# Editing a minibinder against glucose 1-dehydrogenase

The target is glucose 1-dehydrogenase [NAD(P)(+)].

Target sequence: MSNVENQKLVVITGVTQGLGRAMVDRFSELGWIVAGCGRSVEKIEQIKRELSNKHDFQVVDVSNDQSVHTWSETILQRYGAPDLIINNASIINKNAPIWEVTAKEWETVMNINVNGVVHVIRSFVPAMIKVNRGTIINISSDWGRNGEAMLAPYCASKFAVEGLTQSLALELPKEITVVALDPGGGINTAMLQSSAPEYVGEAPNPESWSKVAVPYMLSLTSEYNGKSLTCPEVR

Starting binder sequence: SNSERRRKKEEKKLEEMYGQLDPFLKALGELGEEVQELMAAVAADPGDEDTRQQLVNAIREYLFQKEGVVELAKNILEKEEELAQ

Backbone model:
Amino acid sequence: MSNVENQKLVVITGVTQGLGRAMVDRFSELGWIVAGCGRSVEKIEQIKRELSNKHDFQVVDVSNDQSVHTWSETILQRYGAPDLIINNASIINKNAPIWEVTAKEWETVMNINVNGVVHVIRSFVPAMIKVNRGTIINISSDWGRNGEAMLAPYCASKFAVEGLTQSLALELPKEITVVALDPGGGINTAMLQSSAPEYVGEAPNPESWSKVAVPYMLSLTSEYNGKSLTCPEVR
Amino acid sequence: SNSERRRKKEEKKLEEMYGQLDPFLKALGELGEEVQELMAAVAADPGDEDTRQQLVNAIREYLFQKEGVVELAKNILEKEEELAQ
Repeated sequence: MSNVENQKLVVITGVTQGLGRAMVDRFSELGWIVAGCGRSVEKIEQIKRELSNKHDFQVVDVSNDQSVHTWSETILQRYGAPDLIINNASIINKNAPIWEVTAKEWETVMNINVNGVVHVIRSFVPAMIKVNRGTIINISSDWGRNGEAMLAPYCASKFAVEGLTQSLALELPKEITVVALDPGGGINTAMLQSSAPEYVGEAPNPESWSKVAVPYMLSLTSEYNGKSLTCPEVR
Repeated sequence: SNSERRRKKEEKKLEEMYGQLDPFLKALGELGEEVQELMAAVAADPGDEDTRQQLVNAIREYLFQKEGVVELAKNILEKEEELAQ
């Protein structure tokens, strides 16, 4: 039995809205198999109705290691090792000075933005190493490279993503690439709405972004391993 | 002064954009060669549905990369024109 006619597989977290949903649509259009997850039952069911059943969409909270592991077992059994992993699931804290951020909100941001990336890596990357190929893209931010007032939990989490990406790049076999990728400013409407709502109407939509971002991701070869990159801007 | 700092910032941004263009151009070159090879293979065996599907997929990826290059190139040309003024 051959895997799904040798079609390529992308695993994407955080697919129910924004950049994640746009990437799902672009990879599906490209002919890839998409394995996606998100927390919204309703939105996952909607995606399943709108796209071919050759894809796999499940309700998974990436902050839960066991849930990610169980999900990965079904994906690996059905399709084998992914050709591309996009760690996109992320949240941003409510704007506040750090001493006014609750411990719970801090933990939630770190658990999703940092631990969620680690959970996916732990569950999927061993299979990629076994077949000795693939690319991992950890969605970062300019706020993972520069601090910003009122956004300390988010910034800290994205700096952590930058750091873990560099370490992982040194550990992977040379045939597997990992990068930290800033999608470019002013795109993620949910995140933009929270952090800088005055720019929402001027921001390019996720669909326009994905027309450049997806081919950019696909163009990244091993010479970019461990790099902190930024998607080309969209007009 | 502020005018000089703004120009240097824009020049650095343009340099970054040229760096972003490089992987697109390499990908297009490789895909173009793949498409040509698959076109020849399909011509040699037109009934080979697997090879024909590979050709369709390669063309689709080529178009995705070309679309990305077009968008980035337009932005680069606009930035070059702004700096020339």

Every structure and binding outcome described here is a computational prediction rather than a measurement.

## Variant 1: P23S

The edit P23S, in helix 1 of the binder, leaves predicted affinity about the same as that of the starting design, which serves as the first reference. The proline rests against target S219 and Y224, whereas the serine forms a hydrogen bond with Y224.

Contacts also shift elsewhere. Binder F24 reaches target V212, and binder K79 and E82 form salt bridges with target E233 and R235, respectively. The bridges from binder K13 to target E233 and from binder K26 to target E223 disappear, as does a close approach of like charges between binder D22 and target E223. These gains and losses may roughly cancel. The edit is not kept.

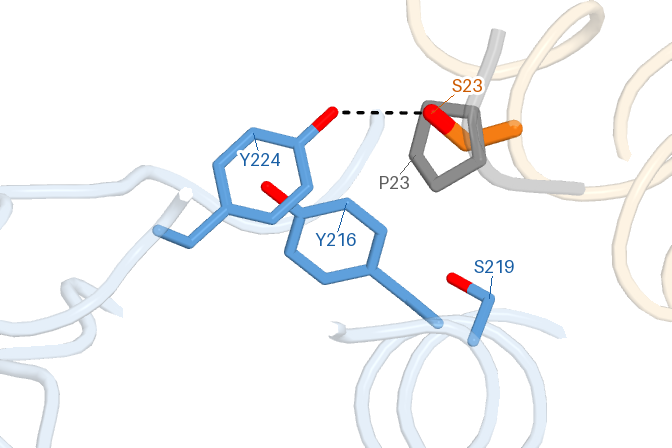
Binder edit P23S is shown with target Y216, S219 and Y224, with the old side chain in gray, the new one in orange and the target residues in blue. The close-ups each come from a single predicted structure, whose polar contacts are dashed; some don't hold up in repeat predictions, and the text doesn't count them.

## Variant 2: F24M

With F24M, also in helix 1, predicted binding is much stronger. The phenylalanine lies against target P215, Y216 and P232, and the methionine retains P215 and Y216. On helix 2, binder F64 gains contact with target P215 and L218. Meanwhile, binder P23 leaves target S219, and target E223 loses both its salt bridge with binder K26 and its unfavorable proximity to binder D22.

A plausible reading is that flexible methionine fits this nonpolar patch more easily than a rigid ring, allowing the neighboring helix to settle against the target. This variant becomes the reference.

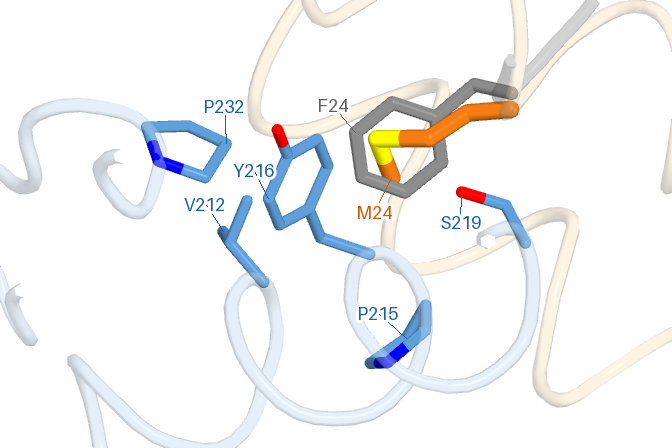
Binder edit F24M is shown with target V212, P215, Y216, S219 and P232.

## Variant 3: N75Y

Predicted affinity is higher when N75Y is made in helix 2. The asparagine forms a hydrogen bond with the backbone of target E233. Tyrosine gives up that bond and lies against target E233 and R235.

Although both of these residues are charged, their side chains include methylene groups on which a ring can rest. That broader contact probably outweighs the lost hydrogen bond. N75Y joins F24M in the reference.

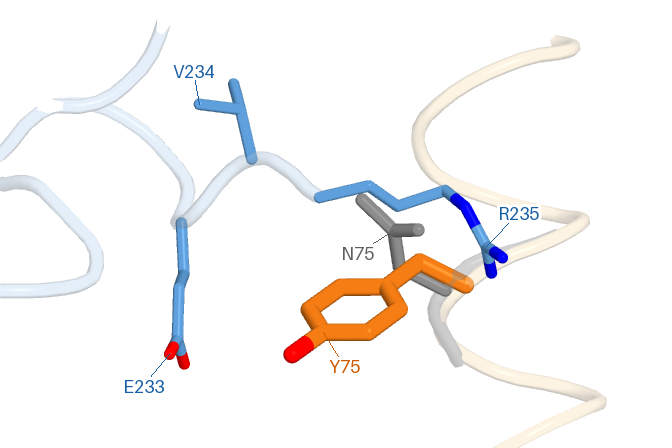
Binder edit N75Y appears beside target E233, V234 and R235.

## Variant 4: T51V

The helix 2 edit T51V makes no appreciable difference to predicted binding. It exchanges a hydroxyl for a methyl group while preserving the branched shape. Neither residue has a lasting contact with the target, which is consistent with the neutral result. The reference retains T51.

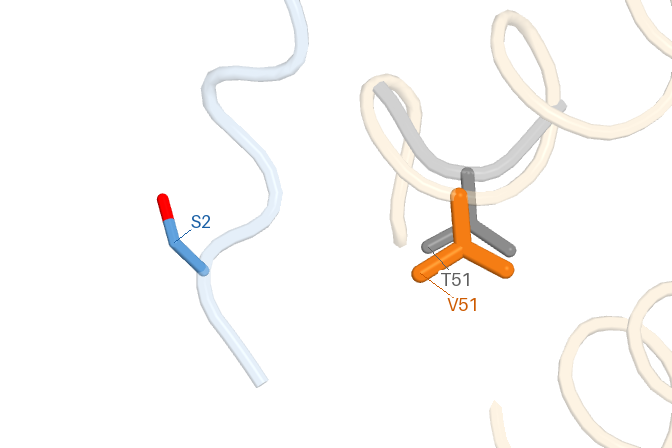
Binder edit T51V is shown with target S2.

## Variant 5: A27L and E30Q

Together, A27L and E30Q in helix 1 give stronger predicted binding. Binder A27 touches target S219, and the longer leucine reaches target L218 as well. Binder position 30 makes no persistent contact as either glutamate or glutamine.

Added nonpolar packing by leucine is an appealing explanation, but removing a negative charge could also matter, and neither edit is tested alone. Both pass into the new reference.

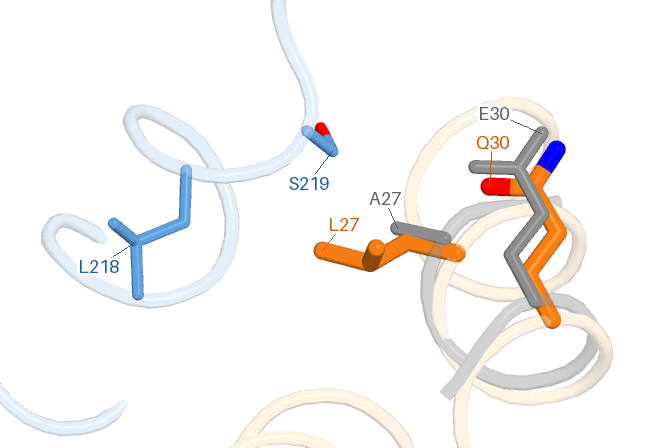
Binder edits A27L and E30Q are shown with target L218 and S219.

## Variant 6: Q20N and M24I

Combining Q20N and M24I in helix 1 makes predicted affinity much lower. Binder Q20 sits against target Y216 and P232 and forms hydrogen bonds with the backbone of target T230 and C231. Asparagine, shorter by a methylene group, keeps the packing but loses those bonds. At binder position 24, isoleucine retains target Y216 but loses P215. Binder E71 also parts from target V212.

The shorter amide may be unable to reach the backbone, and the branched isoleucine may fit less readily than methionine. The loss cannot be apportioned between the edits, and neither is kept.

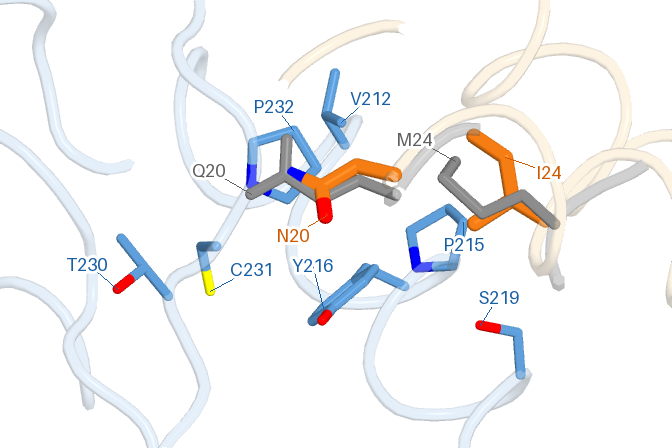
Binder edits Q20N and M24I appear among target residues including P215, Y216, T230, C231 and P232.

## Variant 7: G19E

Predicted binding is essentially unchanged by G19E in helix 1. Neither the glycine nor the glutamate engages the target consistently. Glutamate generally suits a helix better than glycine does, but no benefit is apparent here, and the reference keeps G19.

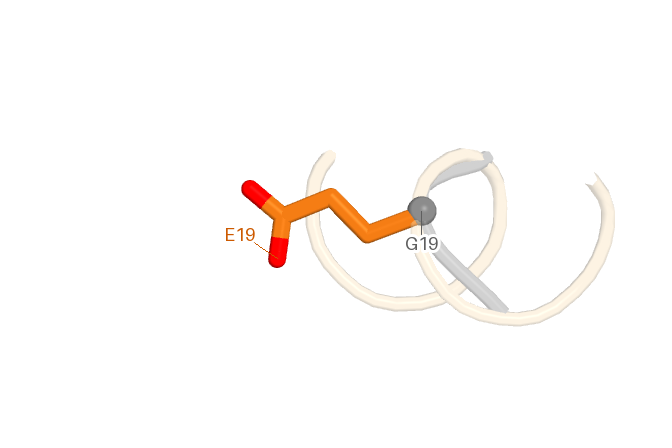
Binder edit G19E is shown with no target residue close enough to be drawn.

## Variant 8: P23I

The helix 1 edit P23I yields about the same predicted affinity as the reference. Here the proline touches only target Y224, while isoleucine also reaches S219. Binder M24 gains contact with target V212 as binder E71 loses it, and binder Q65 gains a hydrogen bond to target S219.

The added contacts bring no evident advantage. Taken with P23S, this suggests that the position tolerates quite different side chains. The proline stays.

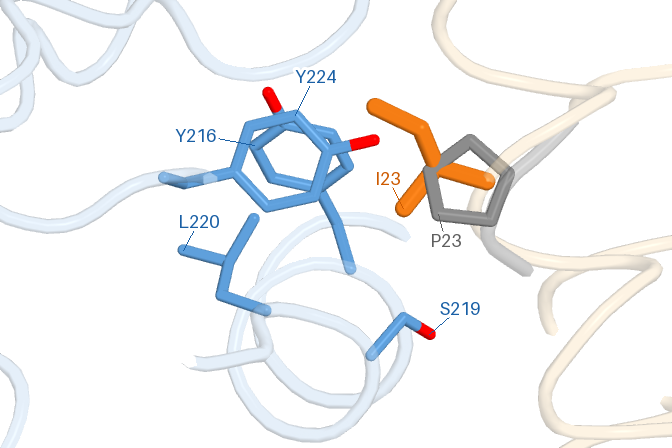
Binder edit P23I is shown with target Y216, S219, L220 and Y224.

## Variant 9: E16Q

With E16Q in helix 1, predicted binding holds steady. The glutamate only grazes target T230, and the similarly sized but neutral glutamine does likewise. The charge therefore seems to matter little at this edge of the interface. The edit is not carried forward.

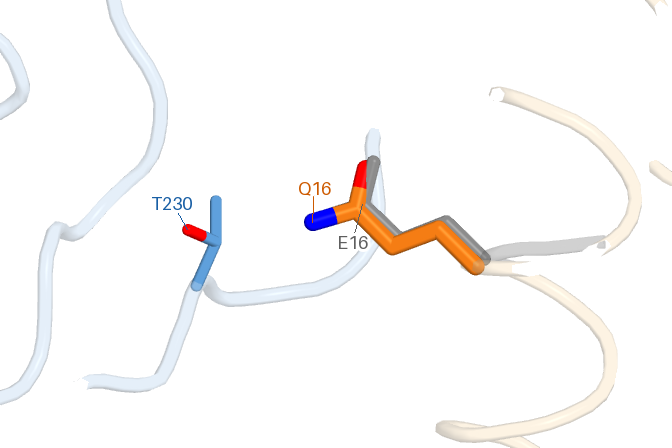
Binder edit E16Q appears beside target T230.

## Variant 10: Y62F

Making Y62F in helix 2 has little effect on predicted affinity. The edit removes a hydroxyl and preserves the aromatic ring. Neither side chain maintains contact with the target, so the hydroxyl has no apparent role at the interface. The reference is unchanged.

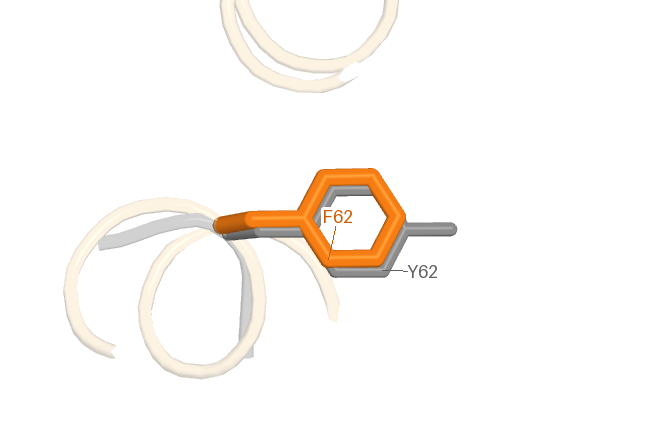
Binder edit Y62F is shown without target residues, as none lies near enough to be drawn.

## Variant 11: E16A

The edit E16A in helix 1 leaves predicted binding about where it was. Shortening the side chain to a methyl group removes the marginal contact with target T230. Where E16Q suggests that the charge is dispensable, this result suggests the same of most of the side chain. The reference keeps E16.

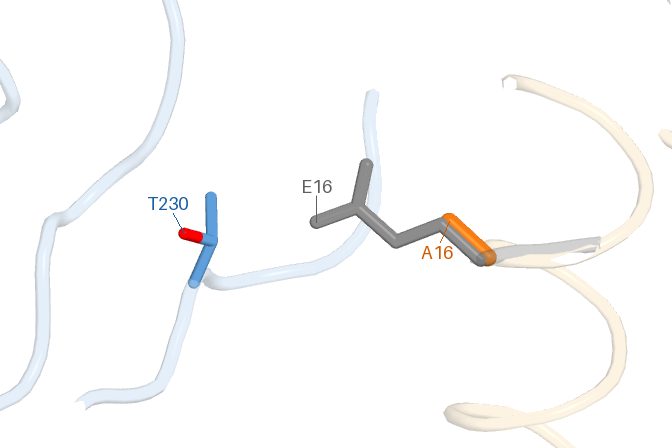
Binder edit E16A is shown with target T230.

## Variant 12: E61L

Predicted affinity stays level with E61L in helix 2. The glutamate brushes target L30, and leucine makes fuller contact with it. Pairing leucines is chemically reasonable, and the contacts do not explain why it brings no gain. The edit is set aside.

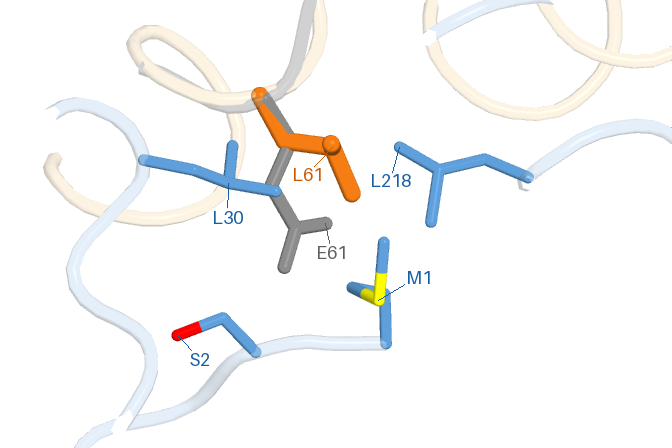
Binder edit E61L appears with target M1, S2, L30 and L218.

## Variant 13: Q65R

With Q65R in helix 2, predicted binding is much weaker. The glutamine rests against target P215 and forms a hydrogen bond with its backbone. Arginine loses both interactions and lies against target L218, while binder L27 and F64 lose their own contacts with that leucine. A salt bridge appears between binder E67 and target K211 but evidently does not compensate.

The longer, charged side chain seems to sacrifice a well-placed hydrogen bond and also to crowd its nonpolar neighbors away from their partner. Q65 remains in the reference.

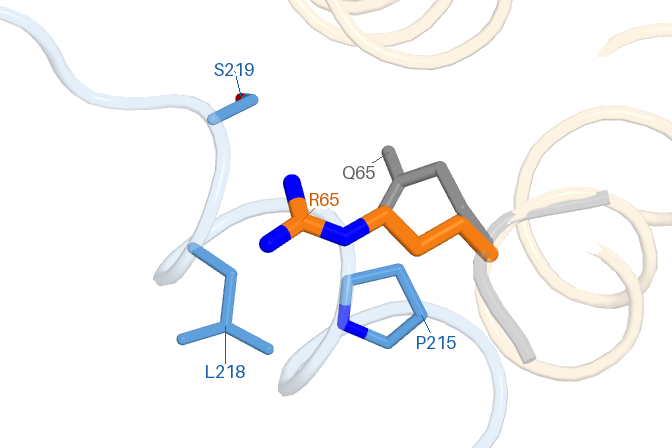
Binder edit Q65R is shown with target P215, L218 and S219.

## Variant 14: E16V

The helix 1 edit E16V produces no clear change in predicted affinity. The glutamate's faint contact with target T230 disappears, and valine finds no lasting replacement. Glutamine, alanine and valine all fare like glutamate, which suggests that binder position 16 contributes little. The edit is not retained.

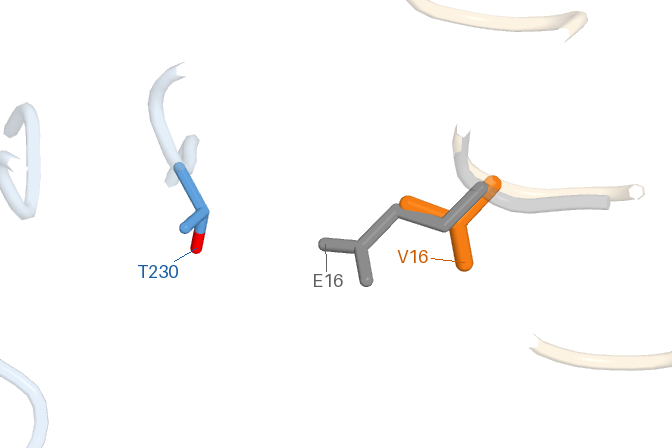
Binder edit E16V is drawn alongside target T230.

## Variant 15: Q20I

Predicted affinity is lower with Q20I in helix 1. Isoleucine preserves the glutamine's packing against target Y216 and P232, but its hydrocarbon side chain cannot form the hydrogen bonds to the backbone of target T230 and C231. Binder E71 also loses contact with target V212.

The same bonds vanish in the variant containing Q20N. Because position 20 is now edited alone, this is more direct evidence that glutamine matters, probably by holding an amide within reach of the target backbone. The reference keeps Q20.

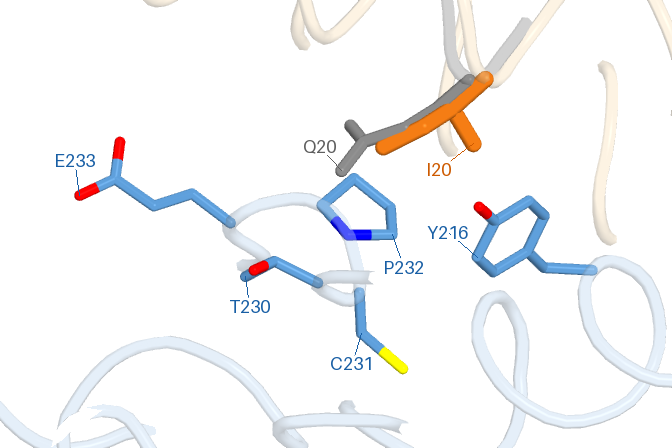
Binder edit Q20I is shown with target Y216, T230, C231, P232 and E233.

## Variant 16: R60V and Y75R

The pair R60V and Y75R, both in helix 2, gives weaker predicted binding. Binder position 60 only skims target E29 and L30, whether it holds arginine or valine. In the reference, binder Y75 lies along target E233, V234 and R235, whereas arginine makes only glancing contact with E233 and R235.

Loss of the ring's packing is the likelier cause, in keeping with the result for N75Y, although a contribution from R60V cannot be excluded. Neither edit is adopted.

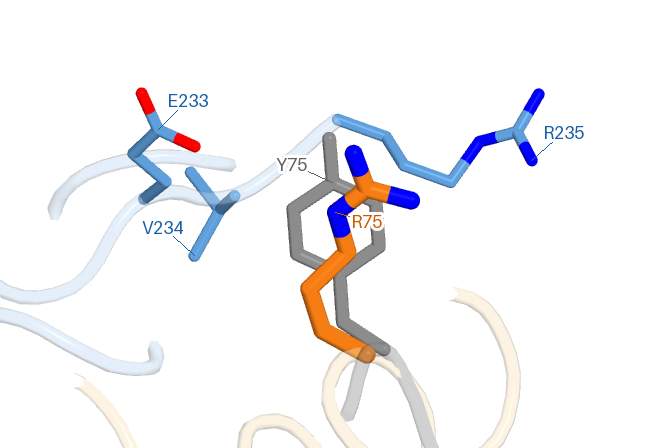
Binder edit Y75R appears beside target E233, V234 and R235.

## The design with F24M, A27L, E30Q and N75Y

The best design overall is variant 5, which carries F24M, A27L, E30Q and N75Y. Its predicted affinity is much higher than that of the starting design, and its interface is modelled with confidence.

Final binder sequence: SNSERRRKKEEKKLEEMYGQLDPMLKLLGQLGEEVQELMAAVAADPGDEDTRQQLVNAIREYLFQKEGVVELAKYILEKEEELAQ

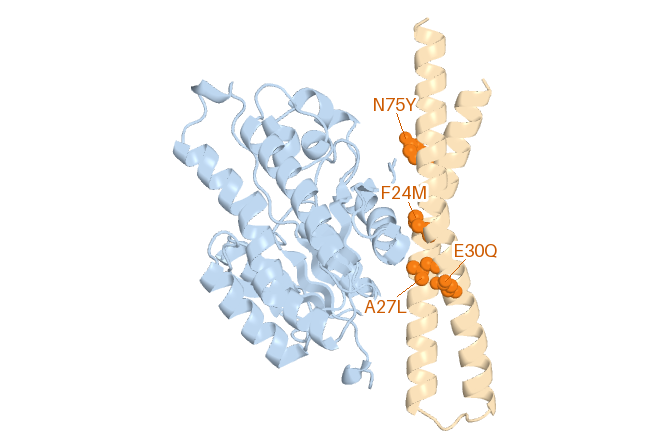
The whole final complex is shown with the target in pale blue, the binder in pale orange and the side chains that differ from the start as orange spheres.

## What this target wants from a binder

The predictions favor nonpolar side chains against the target helix that bears P215, Y216 and L218. Methionine is strongly preferred to phenylalanine at binder position 24. Binder L27 covers target L218 and S219, although its benefit is seen only together with E30Q. Binder F64 spans target R26, L30, V214, P215 and L218, while binder E71 and L72 meet target V212 and P232, respectively. These last three binder positions are never edited, so their preferences remain untested.

Alongside this packing, the predictions favor glutamines that reach the target backbone: binder Q20 at target T230 and C231, and binder Q65 at target P215. They also favor tyrosine at binder position 75, lying along the target's terminal loop from E233 to R235.

The changes to avoid, judging by predicted binding, are isoleucine at binder position 20, arginine at position 65, and the combinations Q20N with M24I and R60V with Y75R. The substitutions tried at binder positions 16, 19, 23, 51, 61 and 62 make little difference. Overall, the predictions favor improving the nonpolar fit while preserving the glutamines' hydrogen bonds to the target backbone.